The target was Escherichia coli N5-carboxyaminoimidazole ribonucleotide mutase: SSRNNPARVAIVMGSKSDWATMQFAAEIFEILNVPHHVEVVSAHRTPDKLFSFAESAEENGYQVIIAGAGGAAHLPGMIAAKTLVPVLGVPVQSAALSGVDSLYSIVQMPRGIPVGTLAIGKAGAANAALLAAQILATHDKELHQRLNDWRKAQTDEVLENPDPRGAA

The starting binder was a 120-residue nanobody: EVQLVESGGGLVQPGGSLTLSCAASGFTVKGYYIAWYRQAPGKKRELVAGVILEGLTAYMDSVKGRFTISRDNAKNSVYLQMNSLRAEDTAVYYCAALSLRSFGEEFQYWGQGTLVTVSS

Co-folded model of the target and the binder:
Amino acid sequence: SSRNNPARVAIVMGSKSDWATMQFAAEIFEILNVPHHVEVVSAHRTPDKLFSFAESAEENGYQVIIAGAGGAAHLPGMIAAKTLVPVLGVPVQSAALSGVDSLYSIVQMPRGIPVGTLAIGKAGAANAALLAAQILATHDKELHQRLNDWRKAQTDEVLENPDPRGAA
Amino acid sequence: EVQLVESGGGLVQPGGSLTLSCAASGFTVKGYYIAWYRQAPGKKRELVAGVILEGLTAYMDSVKGRFTISRDNAKNSVYLQMNSLRAEDTAVYYCAALSLRSFGEEFQYWGQGTLVTVSS
């Protein structure tokens, strides 16, 4: 983002390797023209940075935080514990358990501190961004229109190409 | 059978203009996210511009106001109008396509690229 277009959402992840997944959330925000911030915040290696990030999220203007992590995926829950800004969690696929460990680490939050949890991997990252945009659109008519246009384009593509044997 | 063919690259002076074309065959560009990427020697490939439809476009910051992406469904093609070209725009430009039903995944199709050189 720039100083003339401050970020409305943040995309955070536990390591640089998670960008291979989390970039698909950014891609959604690029085409929907939603200003966004992207940052690596390691829950286990930089816990003070994590708490600082979460505690300043409202002041920074973030209305939704998308947090991706793999394996012992504690980042989304730890952020959610330190801010009222809604957190959407993306379980990143892991080598050992294909992201099932990531999913359980995020979705099984205790009562009182929720994390809205999306599918494992790239689909989850993209859908987290779409859901974040939908949340913002409840009070942003122009974004609402862009989401409608996007959804109509997707629907039309499927209706116009229904034969599964045809070229995409 | 699916192909993306870029054209329009070449040598141009700083401040000049070029129009890149991406012609698709084997699928219709309507219903796809079409994007232009570029890669300069020794650099990572980077998104330049993308389009779903008028009003749903993306541009990297350094090209905003200088480049315009557009789509012509009748010709099954996407264009990148590049104005006020700078030496830093020198790169191989690639066209890529991703079905809207699969949006949020890796691009399904890539062209072979067209070279743009901005030099006096």

The site was mostly helical, with hydrophobic target residues (F24, I28, I31, W150) set among acidic ones (E27, E30, D149, E157, E160). Numbering runs sequentially along each chain and follows no antibody scheme. All structures and binding outcomes here were computed, and none was measured.

## Mutant 1: positions 27 and 100

The first mutant swapped F to I at position 27 (CDR1) and L to Q at position 100 (CDR3). F27 had no stable contact, while L100 lay against target A153 and Q154. The mutant was predicted to associate about as readily as the starting design, and was set aside. Q100 added hydrogen bonds to the target backbone, but binder K30 lost its salt bridge to target E160, so gains and losses may have cancelled.

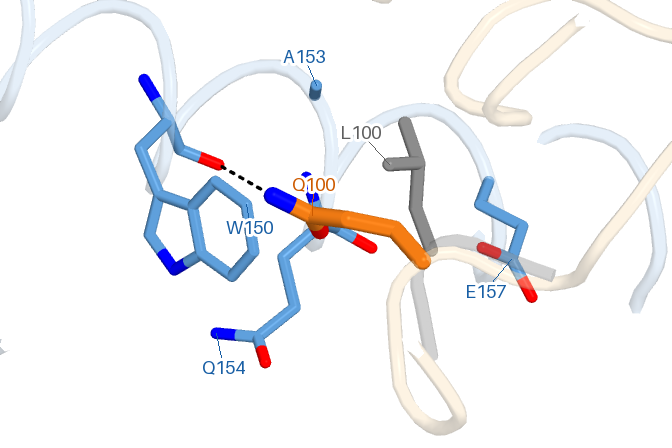
L to Q at position 100, old side chain gray and new orange, with target W150, A153, Q154 and E157 in blue. Here and below, any dashes link polar atoms that lie close in one sampled model; the description keeps to bonds found in a majority of the models.

## Mutant 2: positions 101 and 105

Two CDR3 swaps followed, R to W at position 101 and E to F at position 105. R101 had formed a salt bridge with target E157, and E105 had grazed target F24 and E27. The binder's predicted hold was far weaker, and both were discarded. Neither new residue could be placed reliably, so contacts could not explain the loss.

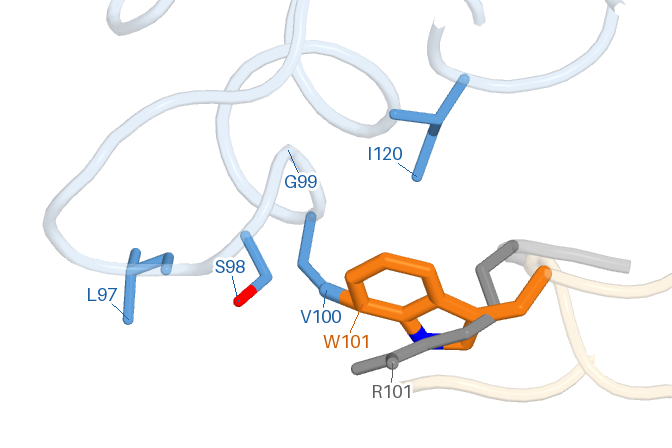
R to W at position 101, with the old binder overlaid on the new pose, near target L97 to V100 and I120.

## Mutant 3: position 58

Swapping A to R at position 58 (CDR2) replaced a methyl group that rested on target E30 and I31. The modelled complex showed essentially unchanged binding, so the starting design stayed. R58 formed a salt bridge with target E27, a gain perhaps offset by the contacts that binder K30 and Y33 lost.

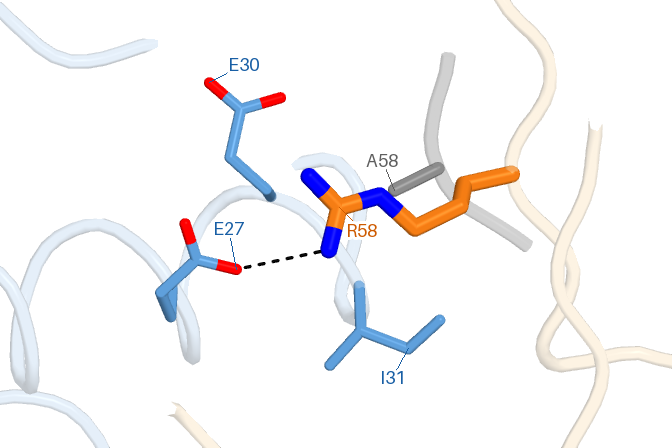
A to R at position 58, with target E27, E30 and I31.

## Mutant 4: positions 53 and 58

A to R at position 58 returned alongside L to T at position 53, where the CDR2 leucine had skimmed target D149 and A153. Predicted binding improved, and both swaps were kept. R58 again paired with target E27, while T53 only brushed D149. Since R58 alone had been neutral, T53 apparently made the difference in this pairing, possibly because a small polar group suited its acidic neighbor.

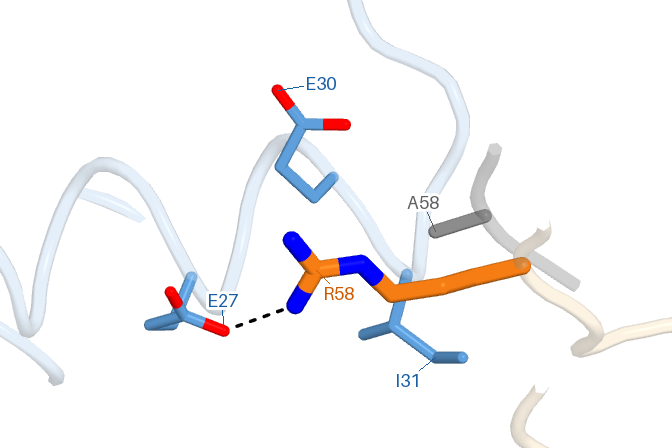
A to R at position 58, beside target E27, E30 and I31.

## Mutant 5: positions 103 and 104

This mutant swapped F to A at position 103 and G to H at position 104, in CDR3. F103 had nestled among target E27, I28, I31 and W150, while G104 had grazed F24 and E27. The pair was computed to be strongly unfavorable and was dropped. A103 made no lasting contact, and H104 merely brushed target F24. Losing the ring probably uncovered a hydrophobic patch, though replacing the glycine could also have hurt.

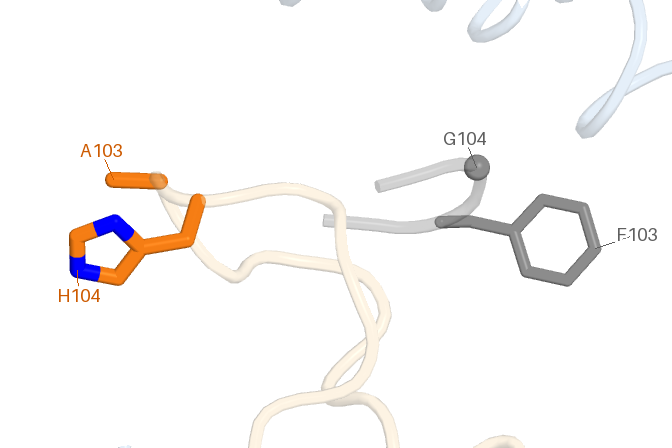
F to A at position 103 and G to H at position 104, with the old binder overlaid on the new pose.

## Mutant 6: position 57

T to I at position 57 changed a CDR2 residue in slight contact with target I31. The mutant was predicted to associate slightly more readily than the best design so far, and replaced it. I57 stayed peripheral, so the benefit may have been indirect: binder T53 settled against target D149, and binder T28 gained a hydrogen bond to the backbone of target E160.

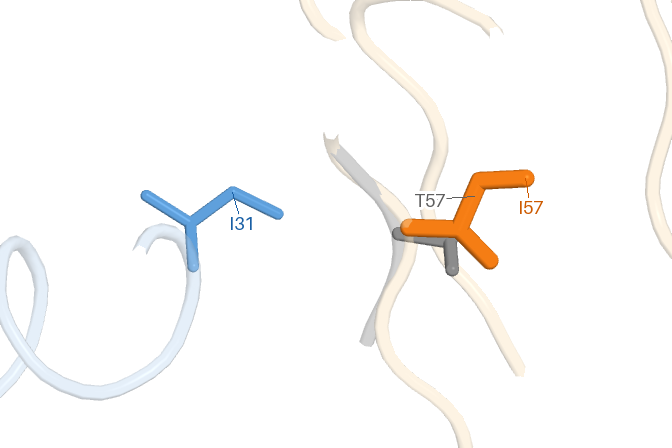
T to I at position 57, with target I31.

## Mutant 7: position 58

Next came R to V at position 58, where arginine had paired with target E27 and leaned on E30. The modelled hold was far weaker, so arginine stayed. V58 scarcely reached target E30 and N33, and the binder shifted. The salt bridge had probably helped to fix its orientation, which a short, uncharged side chain could not do.

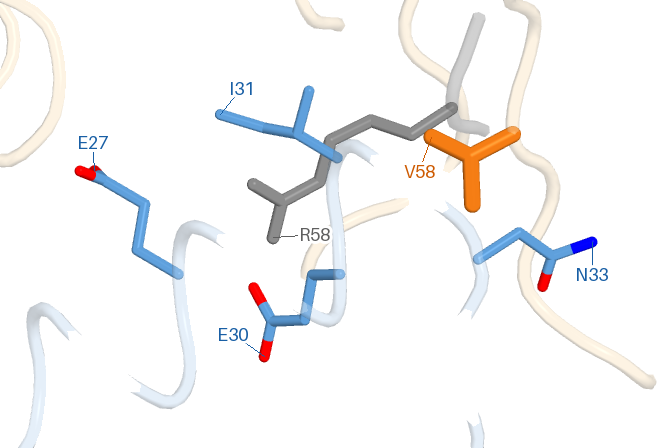
R to V at position 58, with target E27, E30, I31 and N33.

## Mutant 8: positions 29 and 55

V to I at position 29 (CDR1) accompanied G to R at position 55 (CDR2). V29 had no regular partner, and G55 had lightly touched target R146 and D149. The complex showed improved predicted binding, and both swaps were carried forward. I29 still lacked a stable contact, whereas R55 lay along target Q145 and formed a salt bridge with D149. That charge pairing was the likelier cause, though it was not tested alone.

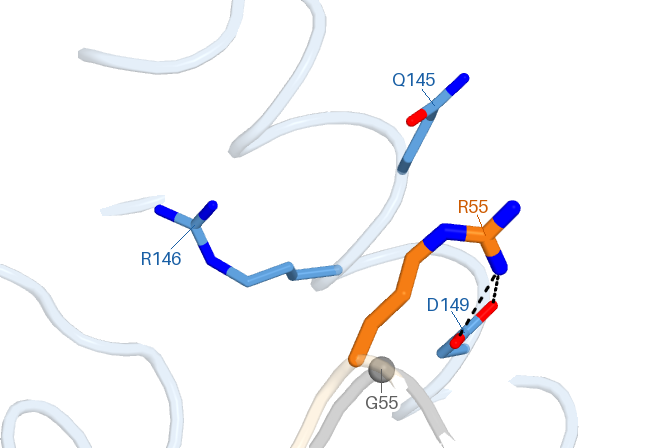
G to R at position 55, with target Q145, R146 and D149.

## Mutant 9: positions 55 and 109

The swaps were R to Y at position 55 and Y to I at position 109 (CDR3). R55 had engaged target Q145 and D149, and Y109 had contacted target A167 and A168. Computed binding was largely unaffected, and neither was adopted. Y55 still rested on target D149, while I109 only skimmed A167. Covering D149 may therefore have mattered as much as pairing with its charge.

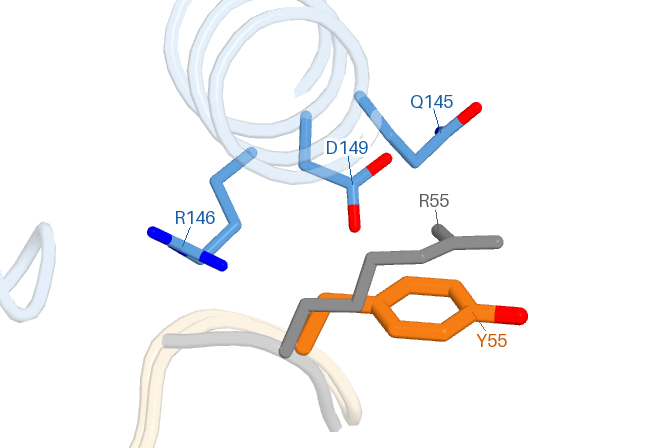
R to Y at position 55, with target Q145, R146 and D149.

## Mutant 10: position 32

Y to S at position 32 (CDR1) replaced a ring lying against target E157. The swap was predicted to be neutral and was not kept. S32 hydrogen-bonded to E157 while binder R101 lost its salt bridge to that residue, plausibly an even trade.

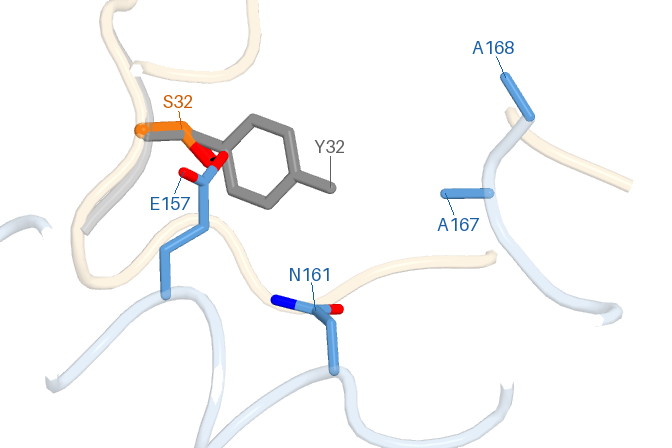
Y to S at position 32, with target E157, N161, A167 and A168.

## Mutant 11: positions 32 and 105

Y to H at position 32 was paired with E to M at position 105. Y32 had touched target E157, and E105 by now sat on target F24 and formed a salt bridge with K122. The mutant was expected to associate far less readily than the best design so far, and was dropped. H32 preserved its contact, but M105 moved to target E27 and I31. Losing the link to K122 may have displaced CDR3, although histidine could have contributed.

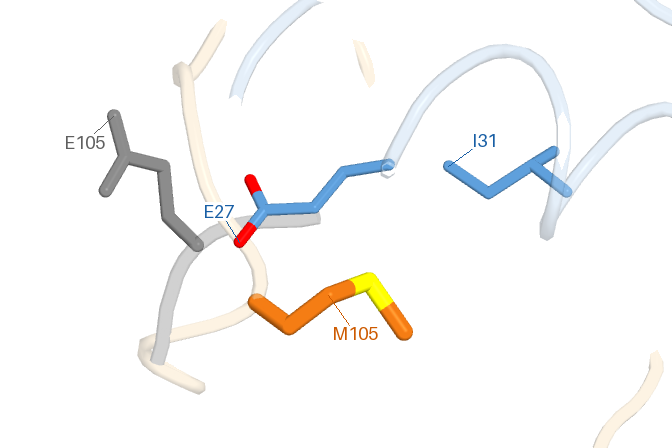
E to M at position 105, with the old binder overlaid on the new pose, near target E27 and I31.

## Mutant 12: positions 58 and 105

R to A at position 58 and E to D at position 105 changed the salt-bridge partners of target E27 and K122, respectively. The predicted hold was weaker, and neither swap was retained. A58 touched target E30 and I31 but could not pair with E27, while D105 kept its bridge to K122 and left F24. Either loss might have been responsible.

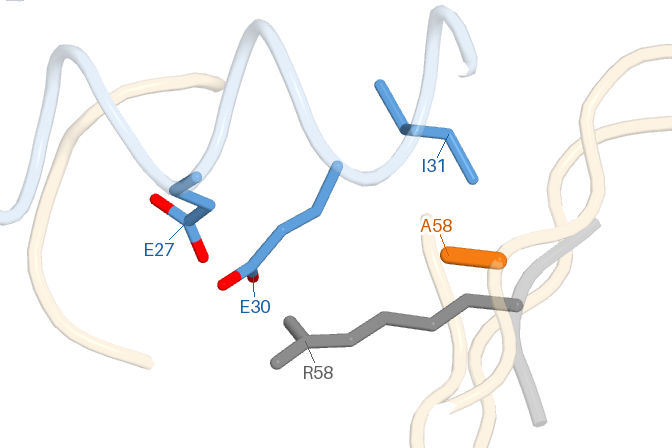
R to A at position 58, with target E27, E30 and I31.

## Mutant 13: positions 105 and 108

In CDR3, E to Y at position 105 came with Q to V at position 108. E105 had engaged target F24 and K122, and Q108 had grazed target A168. The modelled complex showed impaired binding, so both were discarded. Y105 lay against target F24, I28, A126 and W150, and V108 had no stable partner. The added hydrophobic contact apparently did not make up for the salt bridge and other losses.

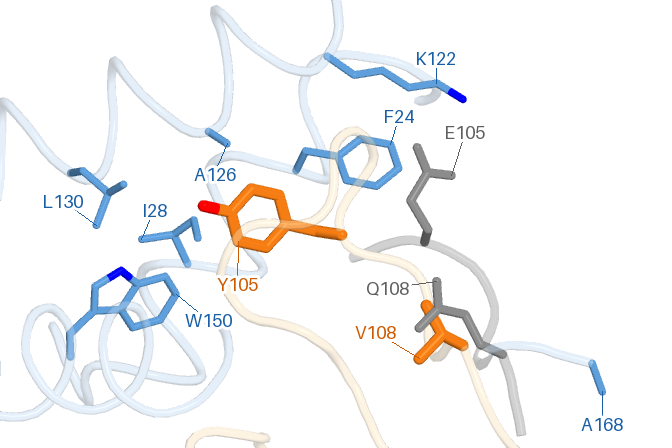
E to Y at position 105 and Q to V at position 108, with target residues including F24, K122, W150 and A168.

## Mutant 14: position 104

G to V at position 104 added a side chain where CDR3 had skirted target F24 and E27. Predicted binding suffered badly, and glycine stayed. V104 pressed on target E27, while binder I52 and L56 lost contact with target I31. The branched side chain probably crowded the interface or prevented a backbone shape that glycine allowed.

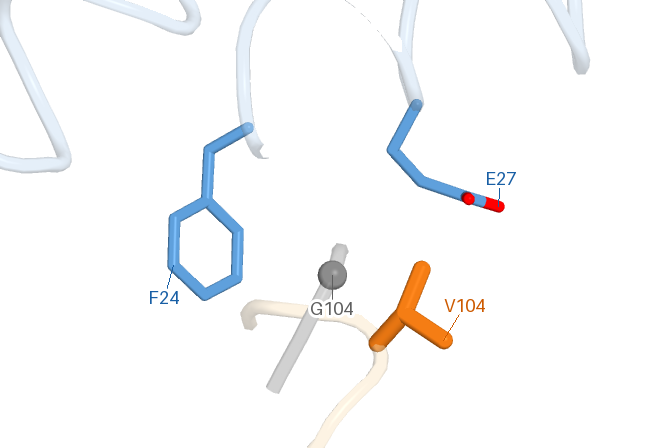
G to V at position 104, with target F24 and E27.

## Mutant 15: position 105

E to D at position 105, now alone, shortened the partner of target F24 and K122. It was computed to be neutral and was not adopted. D105 kept both contacts, suggesting that charge mattered more than length. This also implicated the removal of R58 in mutant 12's decline.

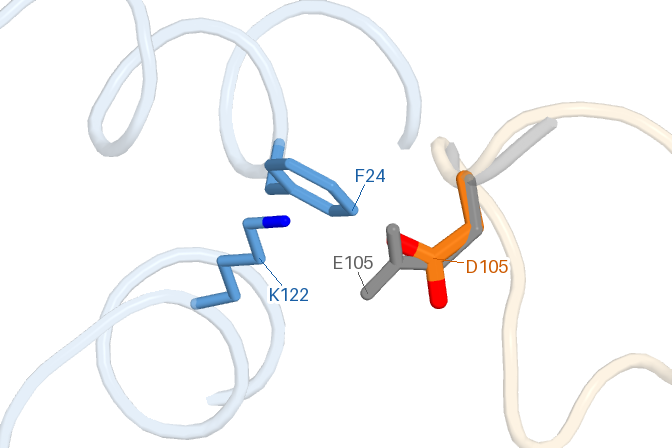
E to D at position 105, with target F24 and K122.

## The best design and its lessons

The best design overall was mutant 8, which carried I29, T53, R55, I57 and R58 and was predicted to bind far better than the start: EVQLVESGGGLVQPGGSLTLSCAASGFTIKGYYIAWYRQAPGKKRELVAGVITERLIRYMDSVKGRFTISRDNAKNSVYLQMNSLRAEDTAVYYCAALSLRSFGEEFQYWGQGTLVTVSS

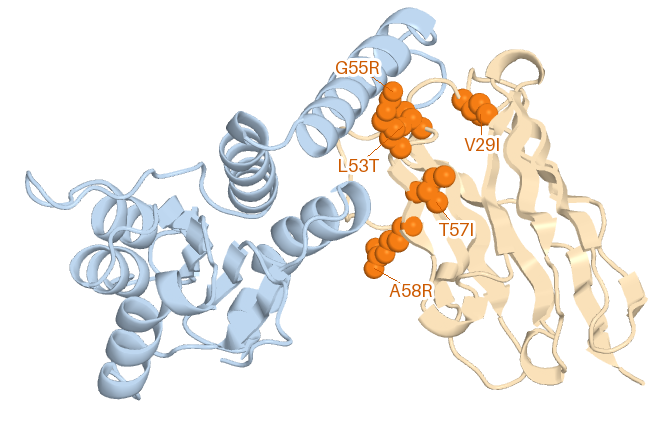
The final complex, with the target pale blue, the binder pale orange and side chains that differ from the start as orange spheres.

The predictions favored a hydrophobic center bordered by complementary charges. Binder I52, L56 and F103 covered target I31 and W150. Around them, the preferred binder had arginine at 58 facing target E27, an acid of either length at 105 facing K122, and a small polar residue at 53 with arginine or tyrosine at 55 near D149. R58 mattered in later designs despite being neutral at first. Binder R101 paired with target E157, though that bridge appeared replaceable, and position 32 accepted serine.

The changes to avoid, by these predictions, were valine at 104 and a short, uncharged residue at 58. Removing the ring at 103, placing tryptophan at 101 and making 105 hydrophobic also accompanied losses, although each was tested only alongside another swap.